The binder, an 84-residue minibinder, covers a surface built from strands, loops and a short helical stretch on a class E sortase from an Actinomycetes bacterium. All structures and binding effects described here are computed, not measured.

Target sequence: MDGTGVTVTRIARLRGRRRHARMRRAARVMVLSGLALLASVAWREWGTGLQTARAQRSLRVQLDHRFPTEPIPGHAVGLIWIPRIHVDLAFVQGVTPESLAQGPGHYPTTPMPGRSGNVAIAGHRTTHGAPFWSLDLIRRGDMITLQTHAGTFVYRVLWTRVVAQDAWWITQATPRPSLTLSTCTPRFTSRERLVIRAVDISELPGVRGGHVPKAAEPLLL

Starting binder sequence: MRRGDYNLVPVYIDPDRPDLPVLLRINKDGELLVVKIFDGDEVYVIDADDLTPEQIERLRELKEEFFRKYGPPSWPQRRLRARR

Modelled complex:
Amino acid sequence: MDGTGVTVTRIARLRGRRRHARMRRAARVMVLSGLALLASVAWREWGTGLQTARAQRSLRVQLDHRFPTEPIPGHAVGLIWIPRIHVDLAFVQGVTPESLAQGPGHYPTTPMPGRSGNVAIAGHRTTHGAPFWSLDLIRRGDMITLQTHAGTFVYRVLWTRVVAQDAWWITQATPRPSLTLSTCTPRFTSRERLVIRAVDISELPGVRGGHVPKAAEPLLL
Amino acid sequence: MRRGDYNLVPVYIDPDRPDLPVLLRINKDGELLVVKIFDGDEVYVIDADDLTPEQIERLRELKEEFFRKYGPPSWPQRRLRARR
């Protein structure tokens, strides 16, 4: 008699224990899967940044020796400096994923700085060191400096625009020597491009004769 | 003048207002040659020979203040020199 009652109670208890064990295993799998996804996202955001920082160090060593006279795909071309947003990076020839993993990349179909036309440079928004994370903070009048073998070139921002992802015209030639920067927007998406257009001001003619403009006089006294 | 012989160093006279940017042209020996001052769409070009030593030092101070706010570029900075 006692064995029958004990046997039924033991079977129900074993079913409950197996169901709890399966539920605990399922919960562990869900937590570990969630942690793996979070680690994957963290690696994409911060791990690629470390990789880019190491690549940037190598690119700067290349430039410390000599700025190349001819651009080589995947190799350092020069330096880009954007004070407003604290960009100070080597840029590379090419816009392949491999090139852009190292830093900002020059579109090979566009001229080099110092030539007529439109110099186009792309950069990552949120990954690979996010060189253009803050590109949305650029304003008309801000300055962008490129340094290459040919010298130092300063560009003054004309406008910023959000454009379609397939906006082919951003790399087209321009009547004035210009610079175009592009990145993905909004942050964490690639639906659109944020585009900065600037003009070369390095050789603009001006009024000579030692005159300090009235607006600047108090600041230079 | 050839571009390869000179550096251009941008400075904001007022870092919060980019409407008065300044470009310093510096030769390979670190001597200031030319200052360009941008006032809206107007460009003023001042030869270093037309600047007093006090004005050259003021431009050096403005450059240092600008670099303090935005950080210096990683590429070599030419030393700004007074000219007589």
């Amino acid at each position: 008699m006692d064995g029958t009652g004990v046997t039924v109670t033991r079977i129900a208890r074993l079913r409950g224990r197996r169901r709890h064990a399966r539920m605990r295993r399922a919960a562990r799998v869900m937590v570990l899967s969630g942690l793996a996804l979070l680690a994957s996202v963290a690696w994409r955001e911060w791990g690629t940044g470390l990789q880019t920082a190491r690549a940037q160090r190598s690119l700067r060593v290349q430039l410390d020796h000599r700025f190349p006279t001819e651009p080589i795909p995947g190799h350092a071309v020069g330096l880009i400096w954007i004070p407003r947003i604290h960009v100070d990076l080597a840029f590379v020839q090419g816009v392949t994923p491999e090139s852009l993993a190292q830093g900002p990349g020059h579109y090979p179909t566009t001229p080099m700085p110092g030539r007529s036309g439109n110099v186009a440079i792309a950069g990552h928004r949120t990954t690979h060191g996010a060189p253009f994370w803050s590109l949305d903070l650029i304003r008309r009048g801000d300055m962008i400096t490129l340094q290459t073998h040919a010298g130092t070139f300063v560009y003054r921002v004309l406008w910023t625009r959000v454009v379609a992802q397939d906006a082919w015209w951003i790399t087209q030639a321009t009547p004035r020597p210009s610079l175009t920067l592009s990145t993905c927007t909004p942050r964490f998406t690639s639906r659109e491009r944020l585009v900065i257009r600037a003009v070369d001001i390095s050789e603009l003619p001006g009024v000579r004769g030692g005159h300090v403009p009235k607006a600047a006089e108090p600041l230079l006294l | 003048m050839r571009r390869g012989d000179y550096n251009l160093v941008p400075v904001y006279i007022d870092p919060d207002r980019p409407d008065l940017p300044v470009l310093l042209r510096i030769n390979k020996d670190g001597e200031l040659l030319v200052v360009k001052i941008f006032d809206g769409d107007e460009v003023y070009v001042i030869d270093a020979d037309d600047l007093t030593p006090e004005q050259i030092e003021r431009l050096r101070e403005l450059k240092e203040e600008f670099f303090r706010k935005y950080g210096p570029p990683s590429w070599p900075q030419r030393r700004l020199r007074a000219r007589r």

Each mutant is built on the best design so far and compared with it.

## Mutant 1: V34I+Y44H

Both positions lie in binder strands. V34 has no stable target contact, while Y44 rests on target H211 and P213. The predicted interface is about as good as that of the starting design, which is kept. I34 makes no lasting contact either, and H44 retains P213 but loses H211, suggesting that a smaller ring suffices here.

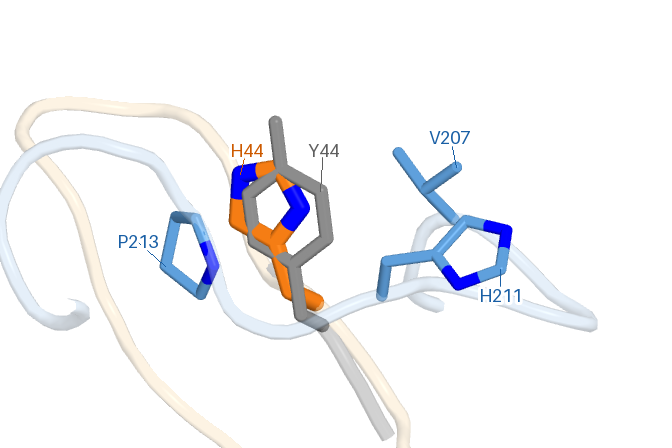
Y44H near target V207, H211 and P213, with the old side chain gray, the new one orange and target residues blue. Only one of the repeated predictions is pictured each time, with dashes for its possible hydrogen bonds; the description keeps to bonds found in a majority of the models.

## Mutant 2: R3D+Y12F

Binder R3, in a loop, packs against target F153 and E203 and forms salt bridges with D200 and E203. In the first strand, Y12 packs against target M143 and hydrogen-bonds to its backbone. The binding prediction is no change, and neither mutation is retained. D3 loses the arginine's contacts, and F12 keeps only the packing. The lost polar interactions apparently contribute little, perhaps because water competes for them.

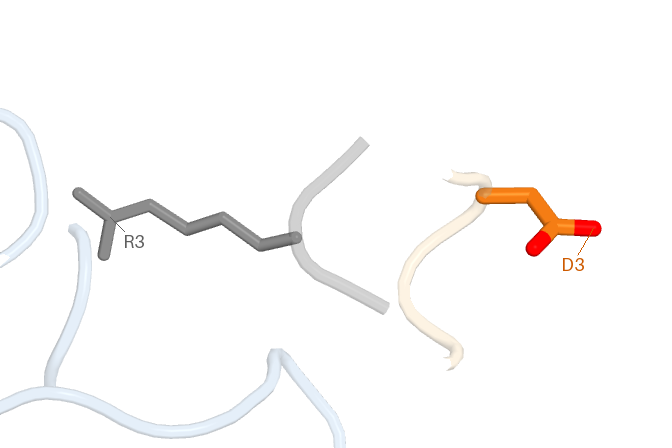
R3D, with the old binder laid onto the new pose and no target residue close enough to draw.

## Mutant 3: D50T+F67W

Binder D50 is a loop residue without a steady target partner, and F67, in the helix, leans on target W81. Modelled recognition of the target is intact, and the starting design stays. T50 also lacks a partner, and W67 only grazes W81. A larger aromatic seems to be tolerated without making a closer fit.

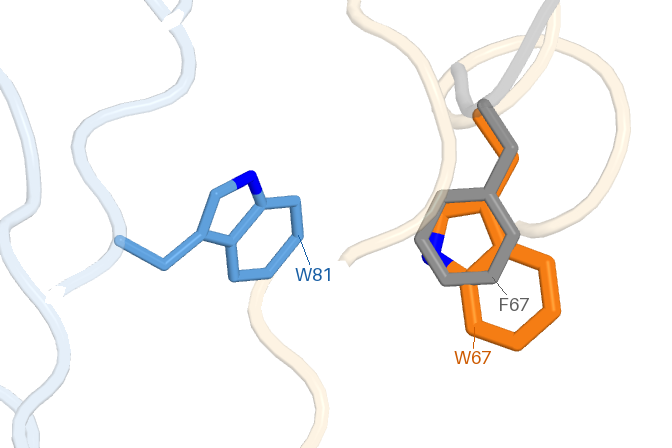
F67W beside target W81.

## Mutant 4: D50E+F66M

The noncontacting binder D50 changes along with helix residue F66, which lies against target W81 and P83. The pair has a neutral influence on predicted binding and is set aside. E50 brushes target G209 and G210, while M66 holds P83 but loses W81. Methionine's flexible, nonpolar chain may be an adequate substitute for the ring.

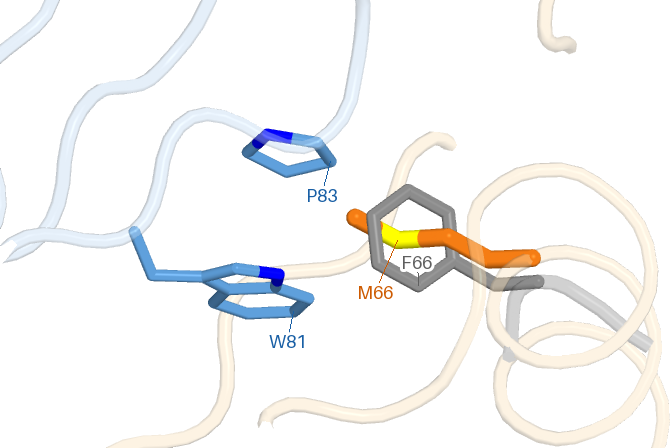
F66M beside target W81 and P83.

## Mutant 5: I13Y+L23F

Binder loop residue I13 touches target L219, and L23, in the second strand, sits on target V154 and I201. This mutant is expected to bind less tightly than the starting design and is dropped. Y13 instead packs against target D142 and M143, hydrogen-bonding to D142, while F23 exchanges I201 for M143. Binder Y12 loses its own packing on M143, so the two added rings may crowd this patch.

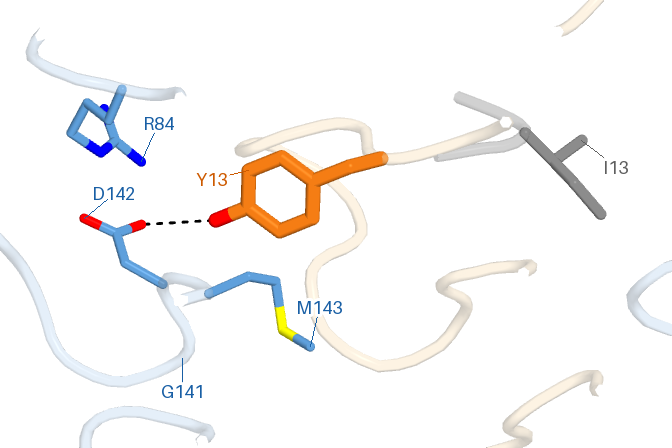
I13Y near target R84, G141, D142 and M143, with the old binder laid onto the new pose.

## Mutant 6: R3Q+R25K

Both binder arginines form salt bridges with target E203, and R25, in the second strand, also hydrogen-bonds to the backbone of target S202. The computed interface is likely on a par with that of the starting design, which remains in place. Q3 only skims target T148 and H149, and K25 has no stable contact. Even together, these salt bridges appear dispensable.

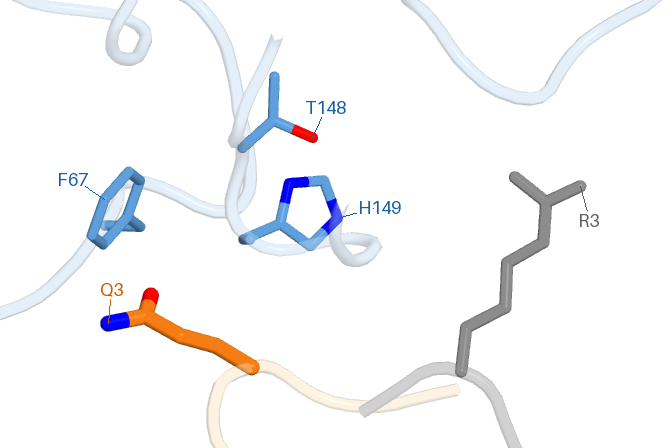
R3Q with target F67, T148 and H149, the old binder laid onto the new pose.

## Mutant 7: R25K+F67M

Binder R25 reaches target S202 and E203, and binder F67 rests on target W81. The prediction for binding is no change, so neither mutation is adopted. K25 again has no partner, whereas M67 preserves the W81 contact. Position 67 seems to accept a sizeable hydrophobic side chain with or without a ring.

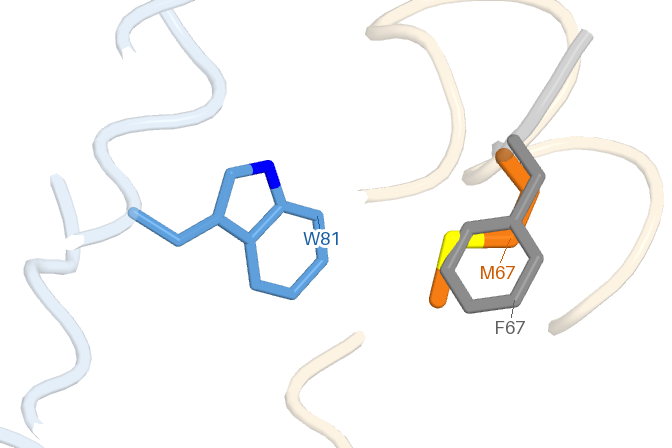
F67M beside target W81.

## Mutant 8: R25K+F66Y

The binder's R25, a partner of target S202 and E203, now changes with F66, which covers target W81 and P83. Predicted recognition is poorer, and the starting design stands. K25 is again disengaged, and Y66 touches only P83. Because R25K was tolerated twice, suspicion falls on F66Y. M66 also lost W81 without apparent cost, so the trouble may be the added hydroxyl in a nonpolar setting.

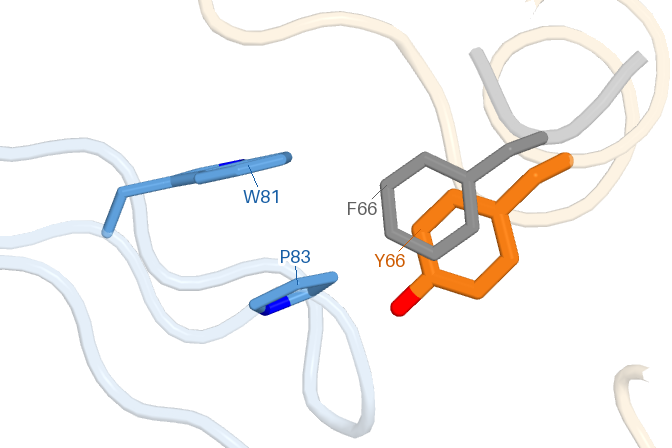
F66Y beside target W81 and P83.

## Mutant 9: N7E+K36R

Binder N7, in the first strand, lightly touches target Q147 and T152. K36, in the third, hydrogen-bonds to the backbone of target S202 and L204. The pair favors binding in the model and becomes the best design so far.

E7 only grazes T152. R36 keeps the L204 bond, loses the one to S202 and packs against target E203, though it comes near the like charge of target R208. Binder F38 and V43 gain packing on L204, and V43 also meets target P205. A snugger fit along this loop could explain the gain, but neither mutation is tested alone.

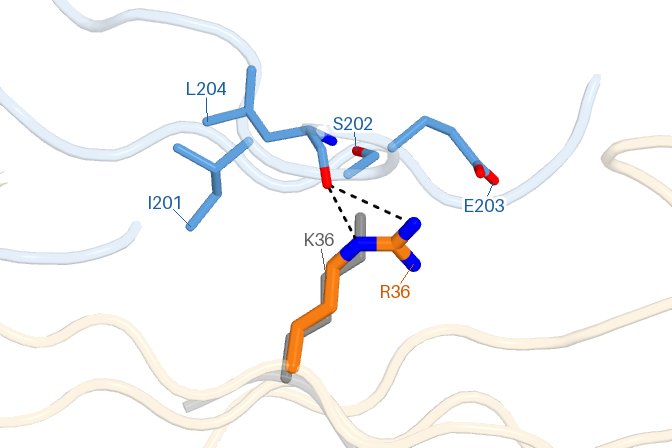
K36R near target I201, S202, E203 and L204.

## Mutant 10: I37S+F66M

Binder I37, in the third strand, packs against target P213 and A216, and binder F66 lies against target W81 and P83. This variant is predicted to bind less tightly than the best design so far and is discarded. S37 keeps only P213, and M66 only W81. Since F66M was tolerated earlier, the likelier cause is small, polar serine leaving a hydrophobic patch poorly covered.

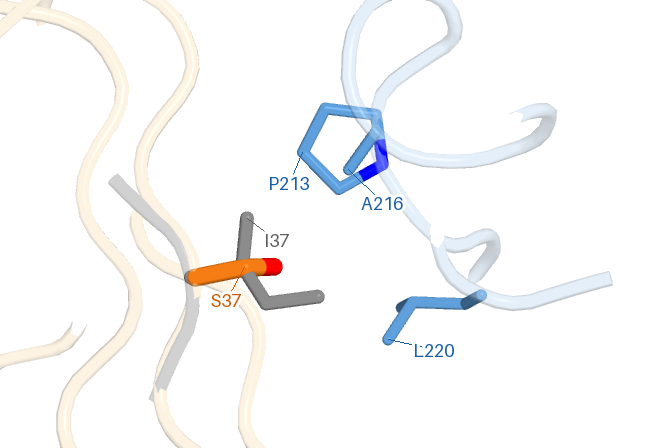
I37S near target P213, A216 and L220.

## Mutant 11: P21L+S74P

Binder P21, in the second strand, contacts target M143 and R156. S74, in the loop after the helix, hydrogen-bonds to target R60 and D88. The modelled interface is likely better than that of the best design so far, and both mutations are carried forward with N7E+K36R.

L21 keeps only M143. P74 packs against target L79, W81 and D88, and its backbone hydrogen-bonds to R60. Proline may stiffen the loop while supplying nonpolar surface, and leucine generally suits a strand better than proline does. Either effect, or both, could be responsible.

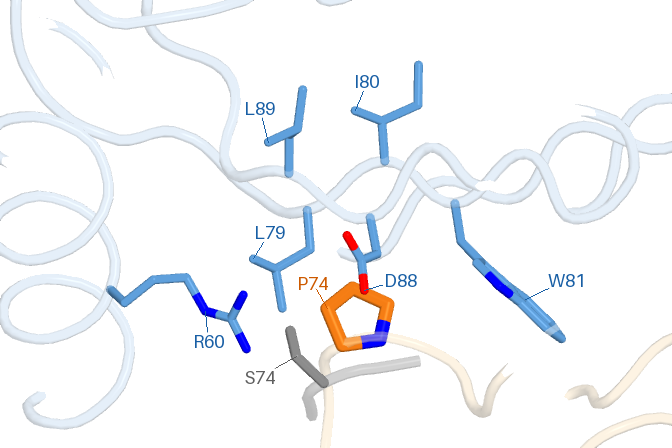
S74P near target R60, L79, W81 and D88.

## Mutant 12: I37F+V45T

Binder I37 sits on target P213 and A216. V45, in the fourth strand, packs against target G206 and R208 and makes a backbone hydrogen bond with V207. The prediction is a loss of binding, so the pair is not kept. F37 extends to target L220, but T45 retains only R208 and loses the backbone bond. Threonine's polarity or the larger ring may disturb the pairing of the two backbones.

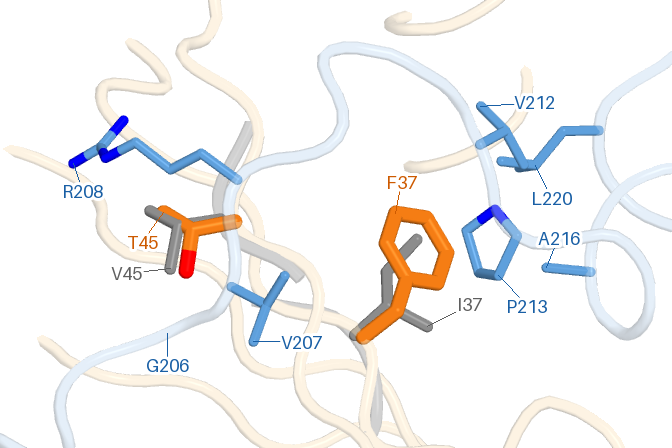
V45T and I37F near target G206, V207, R208, P213, A216 and L220.

## Mutant 13: R3H+V45A

In the best design so far, binder R3 touches target F153, and V45 lies along target G206 to R208. Computed recognition is poorer, and that design is retained. H3 packs against target G151 and forms a backbone bond with A150. A45 preserves the V207 bond and G206 contact but loses R208. Given the earlier tolerance at position 3, the result suggests that valine's nonpolar bulk matters.

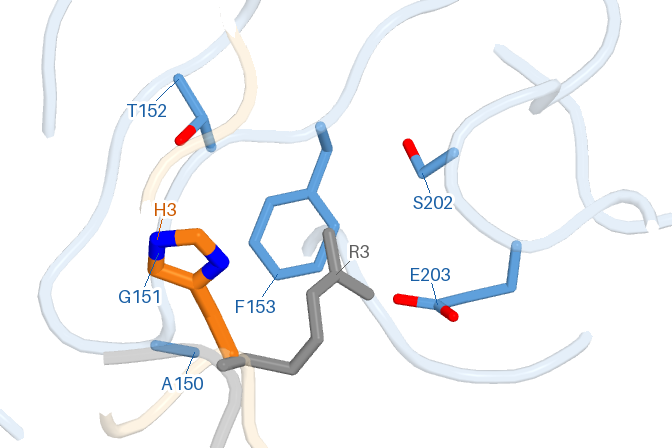
R3H near target A150, G151, T152 and F153.

## Mutant 14: F67N+K69Q

In the binder helix, F67 rests on target W81, while K69 just brushes target H86. These mutations disfavor predicted binding and are left behind. Q69 brushes H86 much as lysine did, but N67 has no stable contact. With tryptophan and methionine both tolerated at position 67, loss of hydrophobic bulk is the probable cause.

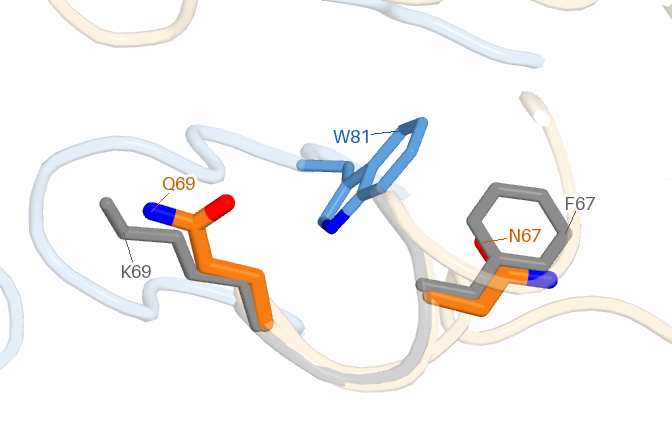
F67N and K69Q, with target W81.

## Mutant 15: P15R+P73L

Both binder prolines lie in loops. The backbone of P15 hydrogen-bonds to target R84, and P73 packs against target W81. This mutant is expected to bind far less tightly than the best design so far and is rejected. L73 still touches W81, but R15 loses its contact, and binder Y12 no longer packs on R84. Looser loops, or repulsion between R15 and target R84, could account for the large drop.

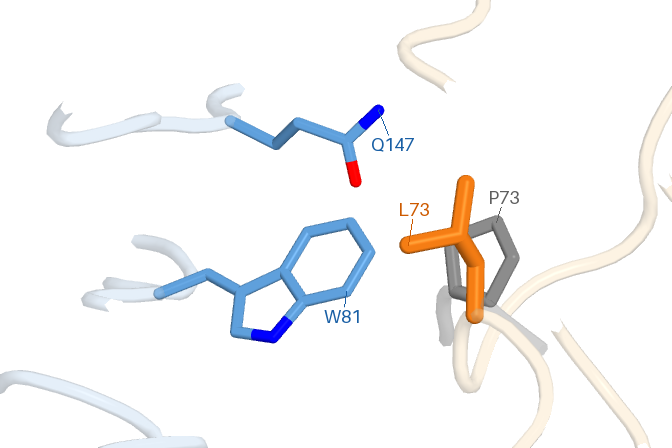
P73L near target W81 and Q147, with the old binder laid onto the new pose.

## Mutant 16: R3L+F38G

Binder R3 touches target F153, and F38, in the third strand, packs against target I201. The predicted interface is far worse than that of the best design so far, which stays. Neither L3 nor G38 holds a target contact. Position 3 has lost its contacts before without harm, which points to F38G: glycine removes a large hydrophobic group and may also destabilize the strand.

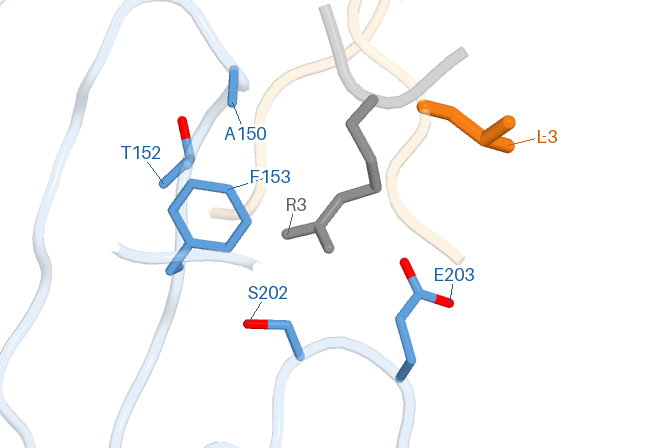
R3L near target A150, T152, F153, S202 and E203.

## Mutant 17: L8E+D19Q

Binder L8, in the first strand, sits on target T152, V154 and S202. The backbone of loop residue D19 hydrogen-bonds to target R156. The model predicts a loss of binding, and the pair is dropped. Q19 keeps its bond. E8 retains S202 and gains a backbone bond to T152, but loses V154 and approaches target E203. Trading hydrophobic packing for neighboring negative charges plausibly explains the decline.

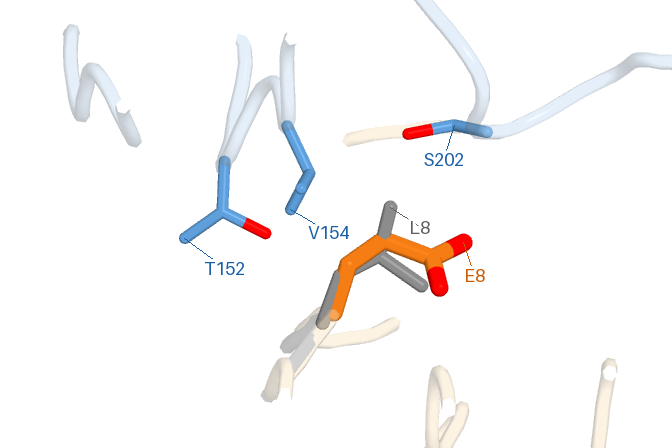
L8E near target T152, V154 and S202.

## Mutant 18: V11D+Y44K

Binder V11, in the first strand, has only slight contact with target M143, and Y44 rests on target P213. Predicted recognition is far poorer, and neither mutation is kept. D11 has no stable contact, while K44 touches target H211 and P213. These contacts do not explain so large a loss. Aspartate is a poor strand former, so damage to the binder's own sheet is one possibility.

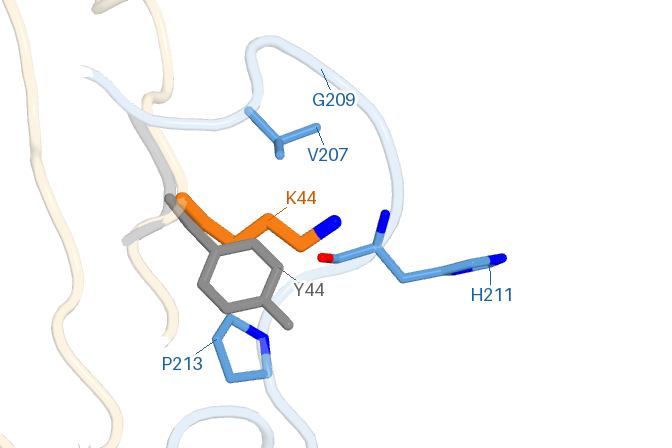
Y44K near target V207, G209, H211 and P213.

## The resulting design

The best design overall is mutant 11, carrying N7E+P21L+K36R+S74P. Its predicted binding is far better than that of the start, and its interface is modelled with confidence.

Final binder sequence: MRRGDYELVPVYIDPDRPDLLVLLRINKDGELLVVRIFDGDEVYVIDADDLTPEQIERLRELKEEFFRKYGPPPWPQRRLRARR

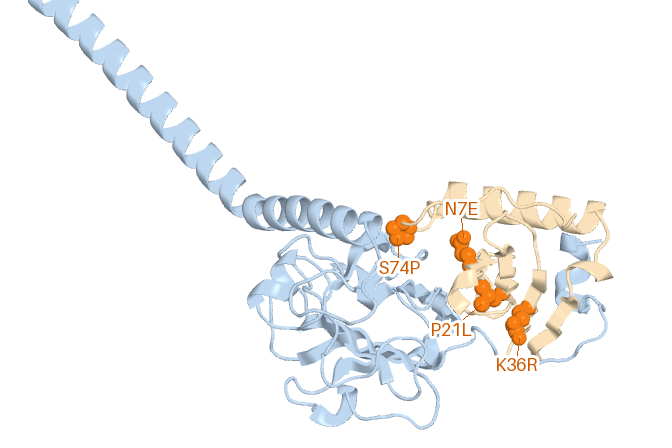
The final complex, with the target pale blue, the binder pale orange and side chains that differ from the start as orange spheres.

## What the target wants

The predictions favor broad nonpolar coverage, although paired mutations make every single-position preference an inference. Around target W81, they favor phenylalanine or methionine at binder position 66, a large hydrophobic residue at 67, and prolines at 73 and 74. Binder Y70 and W75 also pack here but remain untested.

Across target M143, V154 and I201, the favored binder has leucines at 8, 21 and 23 and phenylalanine at 38. Along target E203 to A216, it uses R36, adopted together with E7, plus isoleucine at 37, a ring at 44 and valine at 45. The backbones of binder V43 and V45 pair with target V207.

The salt bridges of binder R3 and R25 appear expendable. The predictions argue against polar side chains at binder positions 8, 37, 45, 66 and 67, shrinking F38 or V45, and adding rings at both 13 and 23. They also disfavor replacing P15 and P73 together, or placing charges at both 11 and 44.